User: The target is a DUF2507 domain-containing protein from Salibacterium.

Target sequence: MNDFNYSLLRETLLPALLGTDEPDILYWGGRRIAREYKKETIEEMQVFFREAGWGDLALTSEKRKEMEFEMPLAREEKHLDRHLEAGFLAEQMEHLKNTSAETMVTEKRKRVLFHVYWD

Starting antibody Fv, each chain numbered sequentially: VH: DVQLVESGGGLVQPGGSRKLSCAASGFLFFVEGMHWVRQAPEMGLEWVAYISDDGSKKYYGDTVKGRFTISRDNPKNTLFLQMTSLRSEDTAMYYCARNVPGIPGRVYFFAYWGQGTSVTVSS VL: NIMLTQSPSSLAVSAGERVTMSCKSTQSLQFLSLPVNYLAWYQQKPGQSPKLLIYWASTRHSGVPDRFTGSGSGTDFTLTINSVQPEDLAVYYCHQGSRPSTFGGGTKLEIK

The two are predicted to dock like this:
């Protein structure tokens, strides 16, 4: 039903409008979304990813000052900038850890990795 | 076309104060963290300060901490560096700088630099 | 603070020659537990602002000619110019991009 609407906006329109600024604008937007939709647990973040249509987020590593999440790419091939999700995770981690946090995105063939780290 | 234009430099006596400005254009300033970097003949290149996109996070190099304040006015696309208690070793060309797009805010790779504004601290 | 030592401090070569310069850090520049390093190289021509050449140790910034190659990991890094051009006259700085970030002392390249 709304898959085309989501795809039209996120996969076609936004990249065309944002150009080379897309990664930073999406990251900024992800942080803003997280401020409106605060989550208190990793499970709540995972639920939000599914509800938003972003994907199935899994925690794969947790260390003293960093976490690694991965998300399989279920959709075919279309490259989608994932800095929106990265900004969301960074801001949620700032909320949970009460300190500055950032997220680095790494794309693999069939997965996206989010490396969240904080002070 | 990204442009960063610094201003407000000049000759200042030791112990004095100076406020530098950086006018930004050609990108969405309010989504970007920004930096000040300086270059002196004796000390070379030195990172001075960082401010996050909304100004909520500010970090300083050890040599300026407590004396310099970074700030921004997002509606006016302007970055500032308020300098106080100036010393002769603060004599330098001061650049504002912007990171490579998409790089995490804690990692600094300066892709865009202004032309700089010169500050000379001398009696 | 992480210190960066560049060598040589200066060198002069003929156009067309291959140039290699070194940057060594007092601590590993590996970012988190990832196989990437927060090391960058900048070119500064006389009278100009620094220009980013390489970041993440080996990634060329947009518009940088492919004669410029960054390599190395951990504490030892190299910038190579495969066939030096007259316009490559500059000082080259390495830079580690953690917080607080620091710069090397530079390598001055002259063209005979």
């Amino acid at each position: 039903m709304n898959d085309f609407n989501y795809s039209l906006l996120r996969e076609t329109l936004l990249p065309a409008l944002l150009g080379t600024d897309e990664p930073d604008i999406l990251y900024w937007g992800g942080r803003r979304i997280a401020r409106e939709y605060k989550k208190e647990t990793i499970e709540e973040m995972q639920v939000f990813f599914r509800e938003a249509g972003w994907g199935d987020l899994a925690l794969t590593s947790e260390k003293r000052k960093e976490m690694e999440f991965e998300m399989p790419l279920a959709r075919e091939e279309k490259h989608l900038d994932r800095h929106l999700e990265a900004g969301f995770l960074a801001e949620q981690m700032e909320h949970l850890k009460n300190t500055s946090a950032e997220t680095m995105v790494t794309e693999k063939r069939k997965r996206v990795l989010f490396h969240v780290y904080w002070d | 076309d990204v442009q960063l234009v610094e201003s407000g430099g000049g000759l200042v006596q030791p112990g004095g104060s100076r406020k530098l400005s950086c006018a930004a254009s050609g990108f969405l300033f309010f989504v970007e963290g920004m930096h000040w970097v300086r270059q002196a003949p004796e000390m070379g290149l030195e990172w001075v300060a960082y401010i996050s996109d909304d100004g909520s996070k500010k970090y300083y190099g050890d040599t300026v901490k407590g004396r310099f304040t970074i700030s921004r006015d997002n509606p006016k696309n302007t970055l500032f560096l308020q300098m106080t208690s100036l010393r002769s070793e603060d004599t330098a060309m001061y650049y504002c700088a912007r990171n490579v797009p998409g790089i995490p805010g804690r990692v600094y790779f300066f892709a865009y630099w202004g032309q700089g504004t010169s500050v000379t601290v001398s009696s | 603070n992480i210190m960066l030592t560049q060598s040589p401090s200066s060198l002069a070569v003929s156009a067309g020659e291959r140039v290699t310069m070194s940057c060594k850090s007092t601590q590993s520049l590996q970012f988190l537990s990832l196989p990437v390093n927060y090391l960058a190289w900048y070119q500064q021509k006389p009278g100009q602002s620094p220009k980013l050449l390489i970041y993440w140790a080996s990634t060329r910034h947009s518009g940088v000619p492919d004669r410029f190659t960054g390599s190395g990991s951990g504490t030892d890094f190299t910038l190579t110019i495969n066939s030096v051009q007259p316009e490559d006259l500059a000082v080259y700085y390495c830079h580690q991009g953690s917080r607080p970030s620091t710069f090397g002392g530079g390598t001055k390249l002259e063209i005979k």

Advisor: All structures and binding effects here are computed predictions, not measurements.

User: Tell me whether heavy S52→R + heavy D53→S + heavy K57→R + light Y38→S affects binding.

Advisor: It seems to: predicted binding improves, and this candidate becomes the incumbent. In CDR-H2, heavy S52 has no lasting contact, whereas R52 forms salt bridges with target E94 and E102 and a hydrogen bond to S100, despite lying near the positive R31. Heavy R57 keeps the lysine's bridge to target E94. Heavy 53 only grazes target W28 either way, and light 38 stays clear. Pairing arginine with the glutamates plausibly helps, though the mutations arrive together.

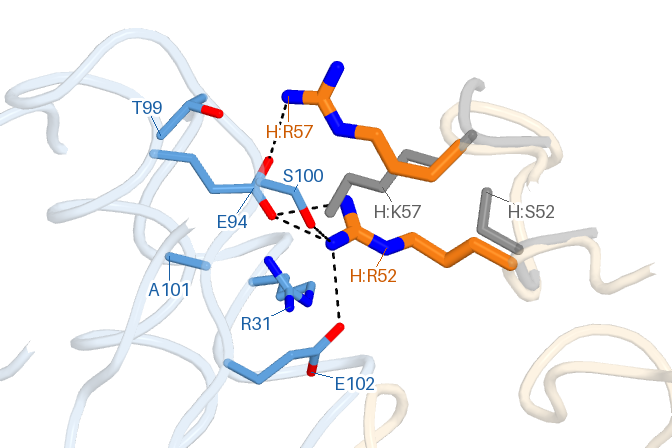
Heavy K57→R + heavy S52→R near target R31, E94, S100 and E102, with old side chains gray, new ones orange and target residues blue. These views use one predicted model apiece and draw its polar contacts as dashes; the text follows the consensus of the predictions, so the two can differ.

User: Does heavy L28→W + heavy F30→Y + heavy V31→M + heavy R106→V make it a weaker binder?

Advisor: Yes, a much weaker one in the prediction. The new CDR-H1 residues still rest against target I25 and W28, but heavy 31 loses D24. In CDR-H3, heavy V106 retains target Y117 and adds E102. Extra bulk or the lost charge may hurt, but the contacts don't explain so large a drop.

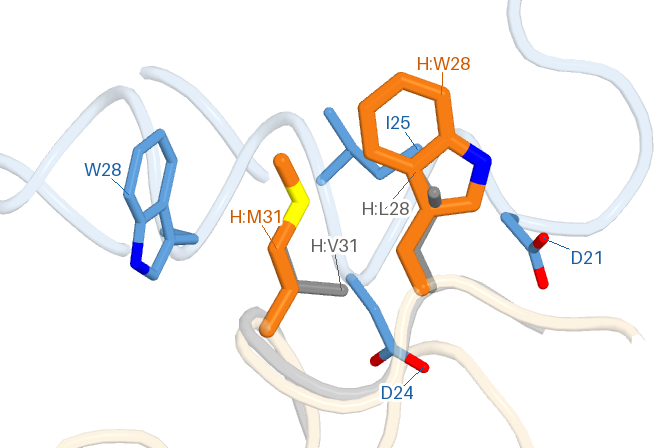
Heavy V31→M + heavy L28→W beside target D21, D24, I25 and W28.

User: In what direction, if any, would heavy R52→W + heavy Y59→L + heavy R98→Y move binding?

Advisor: Sharply downward, as modelled. Heavy W52 only brushes target S100 and E102, without the arginine's salt bridges. Heavy L59 lacks the hydroxyl that bonded to target D119, and heavy Y98 gives up marginal contact with target D21 and D24. Losing polar partners for these acidic residues probably costs binding.

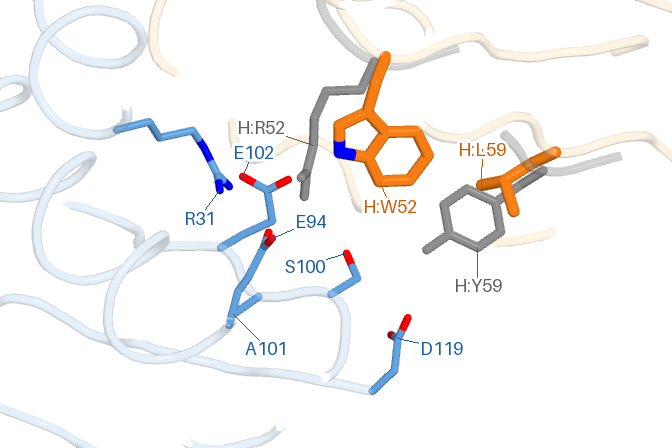
Heavy R52→W + heavy Y59→L with target E94, S100, E102 and D119.

User: Does heavy V31→S + heavy R52→Q + heavy R106→Y + light F31→L affect binding?

Advisor: It seems to: predicted binding weakens greatly. The antibody cannot be placed reliably, so the new contacts are unknown. The mutations remove heavy R52's charge and alter heavy R106 and light F31, which lie against target Y117, but the blame can't be apportioned.

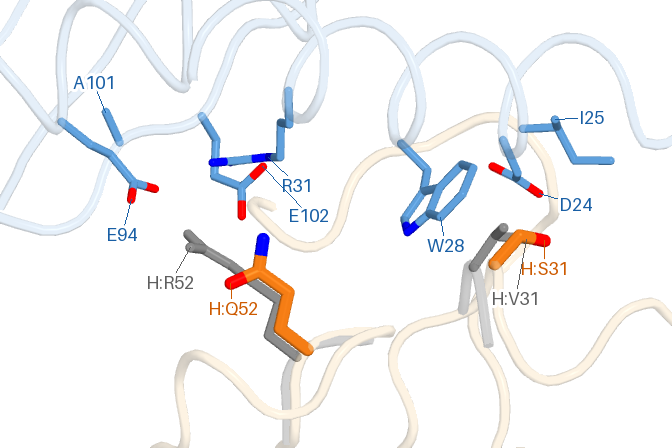
Heavy R52→Q + heavy V31→S with target D24, I25, W28, E94 and E102.

User: Is binding weaker with heavy F27→Y + heavy E32→I + heavy S53→D + light L32→I?

Advisor: Not weaker, just about equivalent in the prediction, so the incumbent stays. Heavy I32 keeps contact with target D24 while removing a negative charge near D21 and D24. However, light I32 holds target Y117 but loses E66, and heavy R52 lets go of target S100 and E102. Heavy Y27 and D53 hardly reach the target. Gains and losses may cancel.

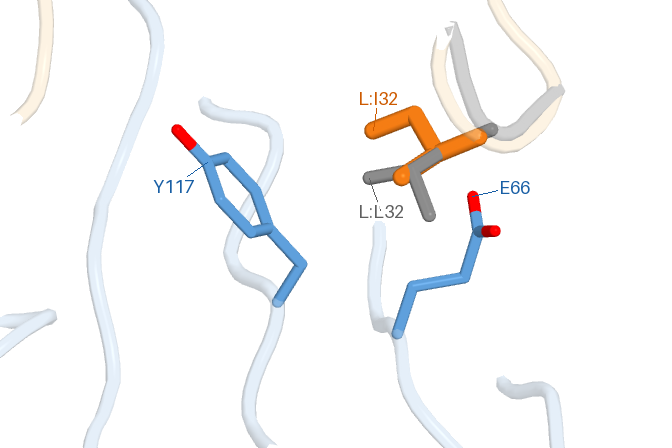
Light L32→I beside target E66 and Y117.

User: Which way would heavy V31→A + heavy S53→R + heavy G102→S move binding?

Advisor: Downward, by the prediction. Heavy R53 settles against target W28, and heavy S102 hydrogen-bonds to target D24, as the glycine backbone did. But heavy A31 retains only a faint touch on target D24, while heavy F30 loses target W28 and heavy E32 loses its close fit with D24. A loosened CDR-H1 may be the cost.

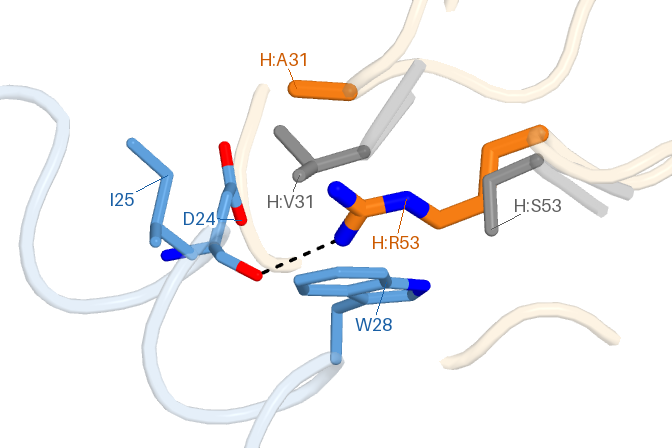
Heavy V31→A + heavy S53→R beside target D24, I25 and W28.

User: Tell me whether heavy R52→K + light F31→Y + light S33→Y affects binding.

Advisor: It seems to: computed binding falls steeply, and no trustworthy arrangement of the complex emerges. Lysine keeps the charge but lacks arginine's broad hydrogen-bonding group. Tyrosine might also crowd the spot where light S33 bonds to target E66, or alter light F31's fit on target Y117. These remain guesses.

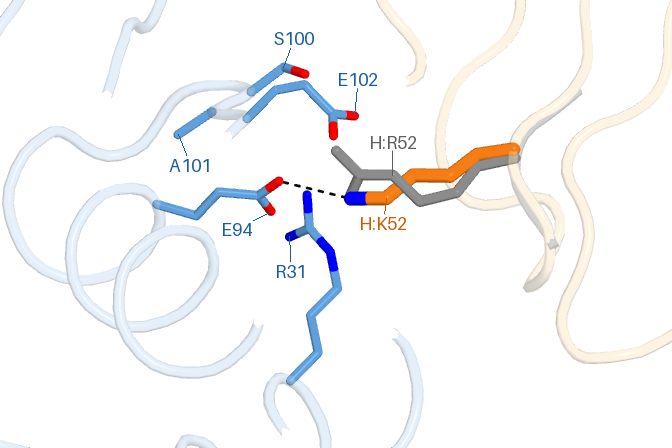
Heavy R52→K with target R31, E94, S100 and E102.

User: Does heavy R52→S alone make it a weaker binder?

Advisor: Yes, it is predicted to be weaker. Restoring the serine removes the links to target E94, S100 and E102, and a regained salt bridge from heavy R98 to target D24 doesn't compensate. This isolates heavy R52 as a contributor to the incumbent's advantage.

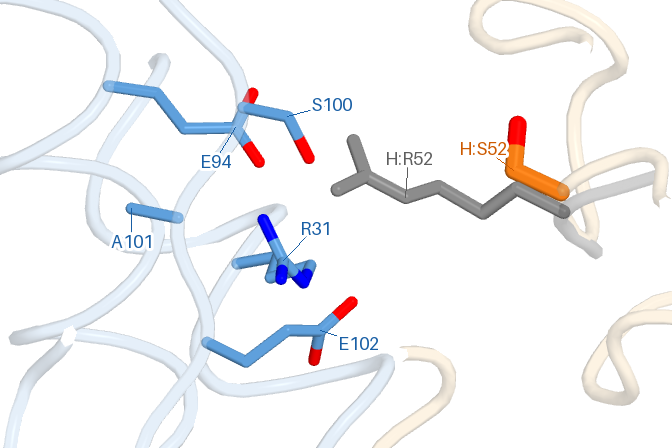
Heavy R52→S near target E94, S100 and E102.

User: Where would heavy F27→Y + heavy R52→E + heavy R57→H + light S33→L move binding?

Advisor: Far downward, as computed. Heavy E52 still bonds to target S100 but puts negative charge beside E94 and E102, and heavy H57 loses the bridge to target E94. Light L33 trades a hydrogen bond with target E66 for contact with K63, while heavy 27 remains unengaged. Replacing attraction with repulsion is a likely contributor.

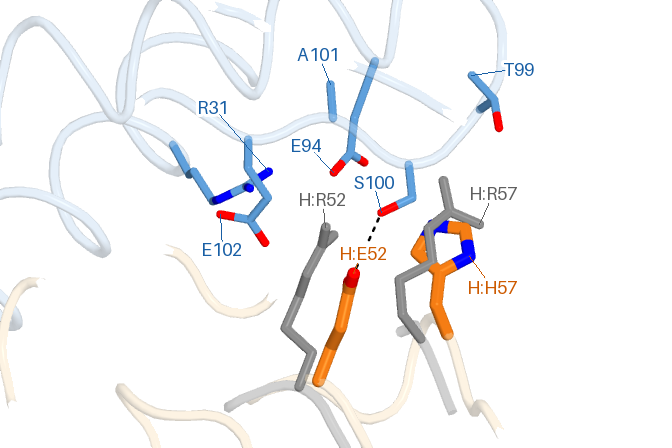
Heavy R52→E + heavy R57→H near target E94, S100 and E102.

User: Does heavy V31→S by itself affect binding?

Advisor: It doesn't appear to in the prediction, and the valine stays. Serine keeps target I25 and W28 and loses D24, while heavy L28 picks up target D21. Valine's greasy branch seems dispensable.

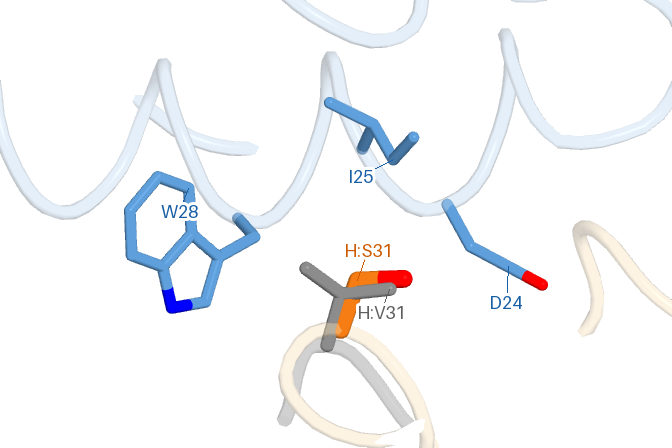
Heavy V31→S beside target D24, I25 and W28.

User: Is binding weaker with only heavy R52→E?

Advisor: Yes, weaker as modelled. The glutamate faces target E94 and E102, so like charges replace salt bridges. Heavy Y59 and light R99 also lose their bonds to target D119, suggesting the disturbance spreads.

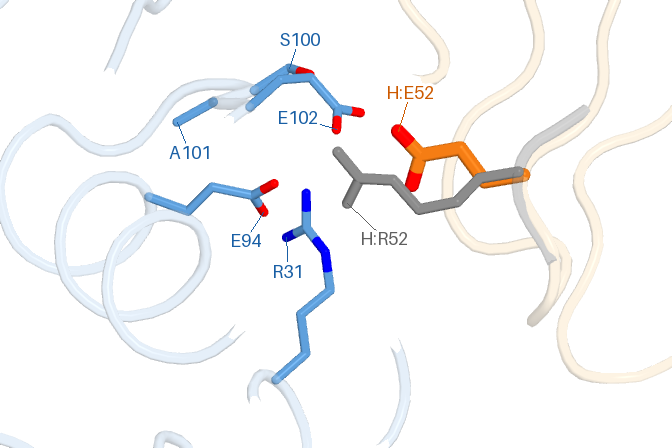
Heavy R52→E near target R31, E94 and E102.

User: In what direction would heavy R52→G move binding?

Advisor: Steeply downward, in the prediction. Glycine has nothing to reach target E94, S100 or E102, and heavy Y59 loses target D119. The contacts don't explain why it fares worse than glutamate, though added loop flexibility might.

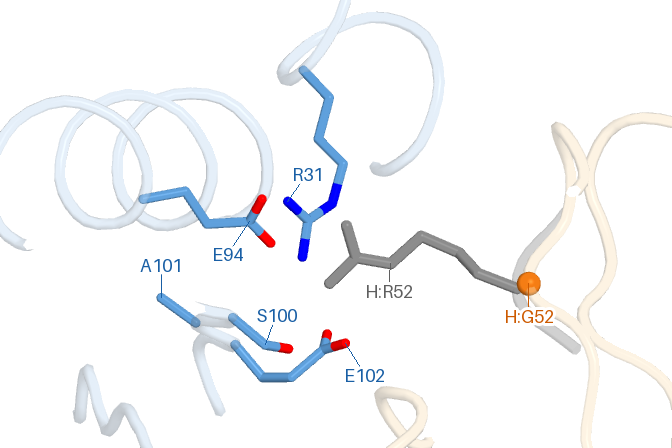
Heavy R52→G near target E94, S100 and E102.

User: Tell me whether light R99→K affects binding.

Advisor: It doesn't appear to: predicted binding is about level, and the incumbent stands. This CDR-L3 residue loses its salt bridge to target D119, while heavy R52 gains a hydrogen bond to the target's A101 backbone and heavy R98 bridges to target D24. The lost bridge is either minor or offset.

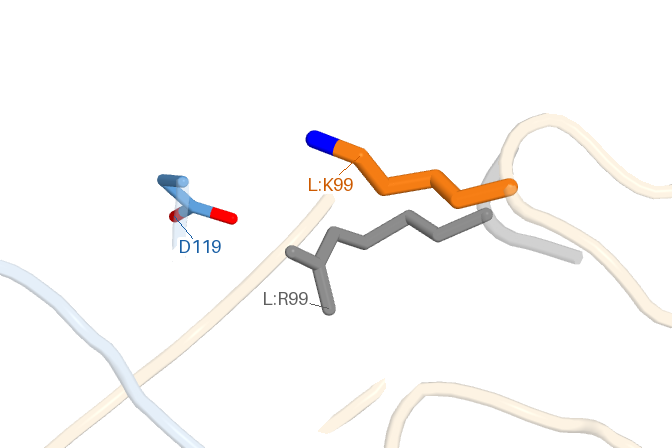
Light R99→K near target D119.

User: Does heavy V31→Y + heavy S53→G + light L32→P + light L34→M weaken binding?

Advisor: No, it is computed to be roughly equivalent, and none is carried forward. Heavy Y31 keeps target I25 and W28 but not D24, and heavy G53 gives up a marginal contact. Light P32 loses target E66 but adds a backbone hydrogen bond to Y117, while light M34 covers target M104 and H115 as leucine did. Even a large ring fits at heavy 31 in this combination.

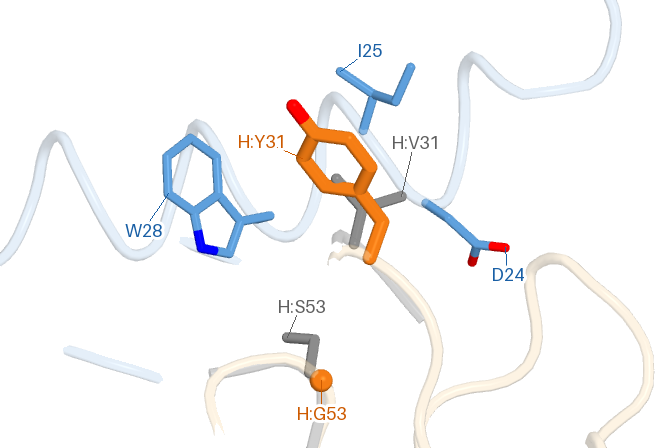
Heavy V31→Y + heavy S53→G beside target D24, I25 and W28.

User: Which way, if any, would heavy V31→G move binding?

Advisor: Upward, by the prediction, making this the new incumbent. Glycine only skims target D24, I25 and W28, which valine pressed against, but its neighbours gain. Heavy L28 contacts target D21 and bonds to it through the backbone, and heavy F30 reaches target I25. Since serine gives no gain and tyrosine can be tolerated, glycine's backbone freedom is a likelier reason than size alone.

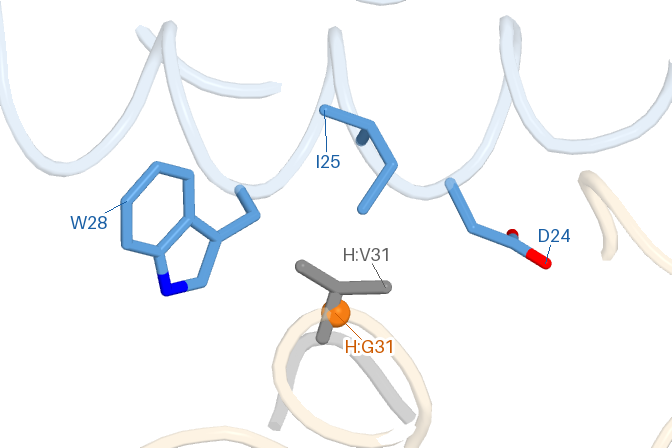
Heavy V31→G beside target D24, I25 and W28.

User: Does heavy E32→Y + heavy P101→G + heavy I103→P affect binding?

Advisor: It seems to: predicted binding improves, and this candidate takes over as incumbent. Heavy E32 held a negative charge beside target D24, whereas Y32 lies against target D21 and D24 and hydrogen-bonds to D21. In CDR-H3, heavy P103 meets target H83, where isoleucine had no stable contact, though heavy G102 loses its backbone bond to that histidine. Heavy 101 remains peripheral. A neutral hydrogen-bond donor should suit the aspartates, but no mutation is isolated.

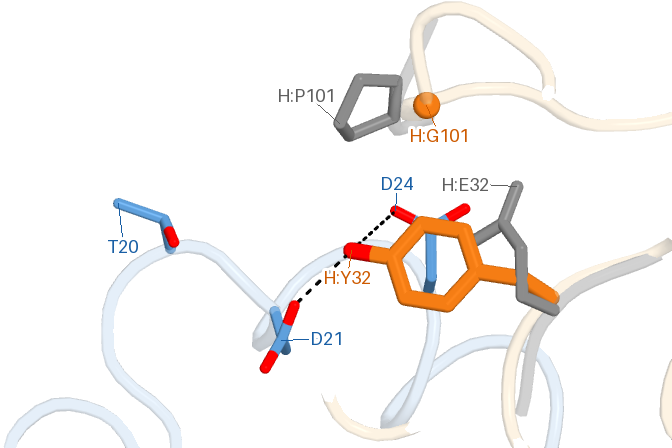
Heavy E32→Y + heavy P101→G near target T20, D21 and D24.

User: Does heavy G31→R make it a weaker binder?

Advisor: Yes, far weaker as modelled, so glycine stays. Arginine touches target I25 but forms no salt bridge with the nearby aspartates. Heavy L28 loses target D21 and heavy F30 loses target I25, undoing the gains that came with glycine. The loop probably can no longer settle in the same way.

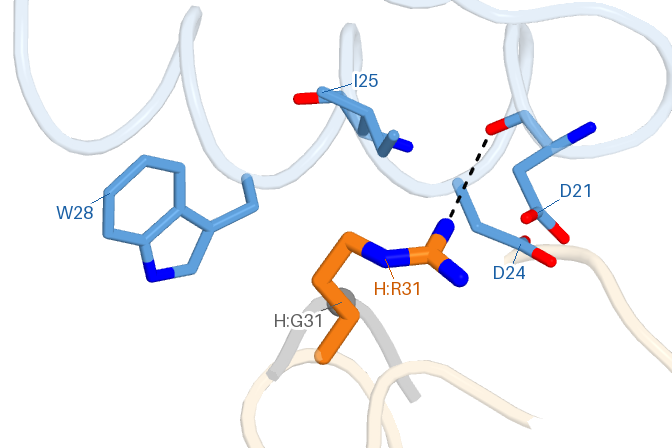
Heavy G31→R beside target D21, D24, I25 and W28.

User: Which design is best overall, and what does this target want?

Advisor: The best carries heavy V31→G + heavy E32→Y + heavy S52→R + heavy D53→S + heavy K57→R + heavy P101→G + heavy I103→P + light Y38→S. It is predicted to bind far better than the start, with a confidently modelled interface.

Final sequence: VH: DVQLVESGGGLVQPGGSRKLSCAASGFLFFGYGMHWVRQAPEMGLEWVAYIRSDGSRKYYGDTVKGRFTISRDNPKNTLFLQMTSLRSEDTAMYYCARNVGGPPGRVYFFAYWGQGTSVTVSS VL: NIMLTQSPSSLAVSAGERVTMSCKSTQSLQFLSLPVNSLAWYQQKPGQSPKLLIYWASTRHSGVPDRFTGSGSGTDFTLTINSVQPEDLAVYYCHQGSRPSTFGGGTKLEIK

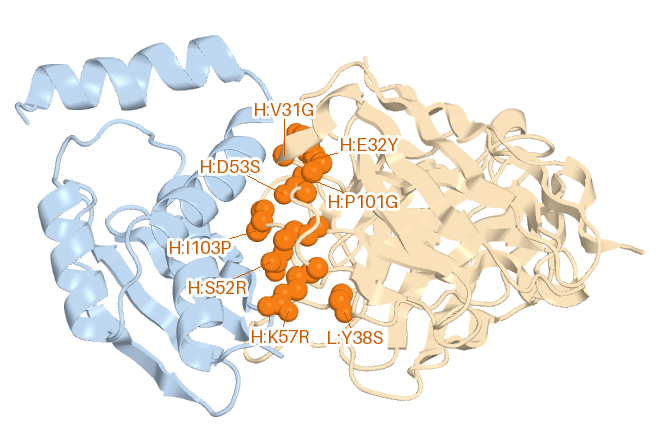
The whole final complex, with the target pale blue, the binder pale orange and side chains that differ from the start as orange spheres.

The predictions most clearly favor arginine at heavy 52, bridging target E94 and E102, with heavy R57 also pairing with E94. Along the target helix bearing D21, D24, I25 and W28, they favor glycine at heavy 31, flanked by hydrophobic heavy L28 and F30. Heavy Y32 against the aspartates and heavy P103 against target H83 are favored as part of a combination.

The modelled interface also uses hydrophobic light F31, L32, L34 and W56 over target M104, H115 and Y117, and the hydroxyl of light S33 at target E66. Heavy D54 pairs with target R35. Heavy R106 and light R99 pair with target D119, although light 99 tolerates lysine.

The predictions argue against arginine at heavy 31 and against serine, glutamate or glycine at heavy 52, where every candidate that replaces the arginine fares worse.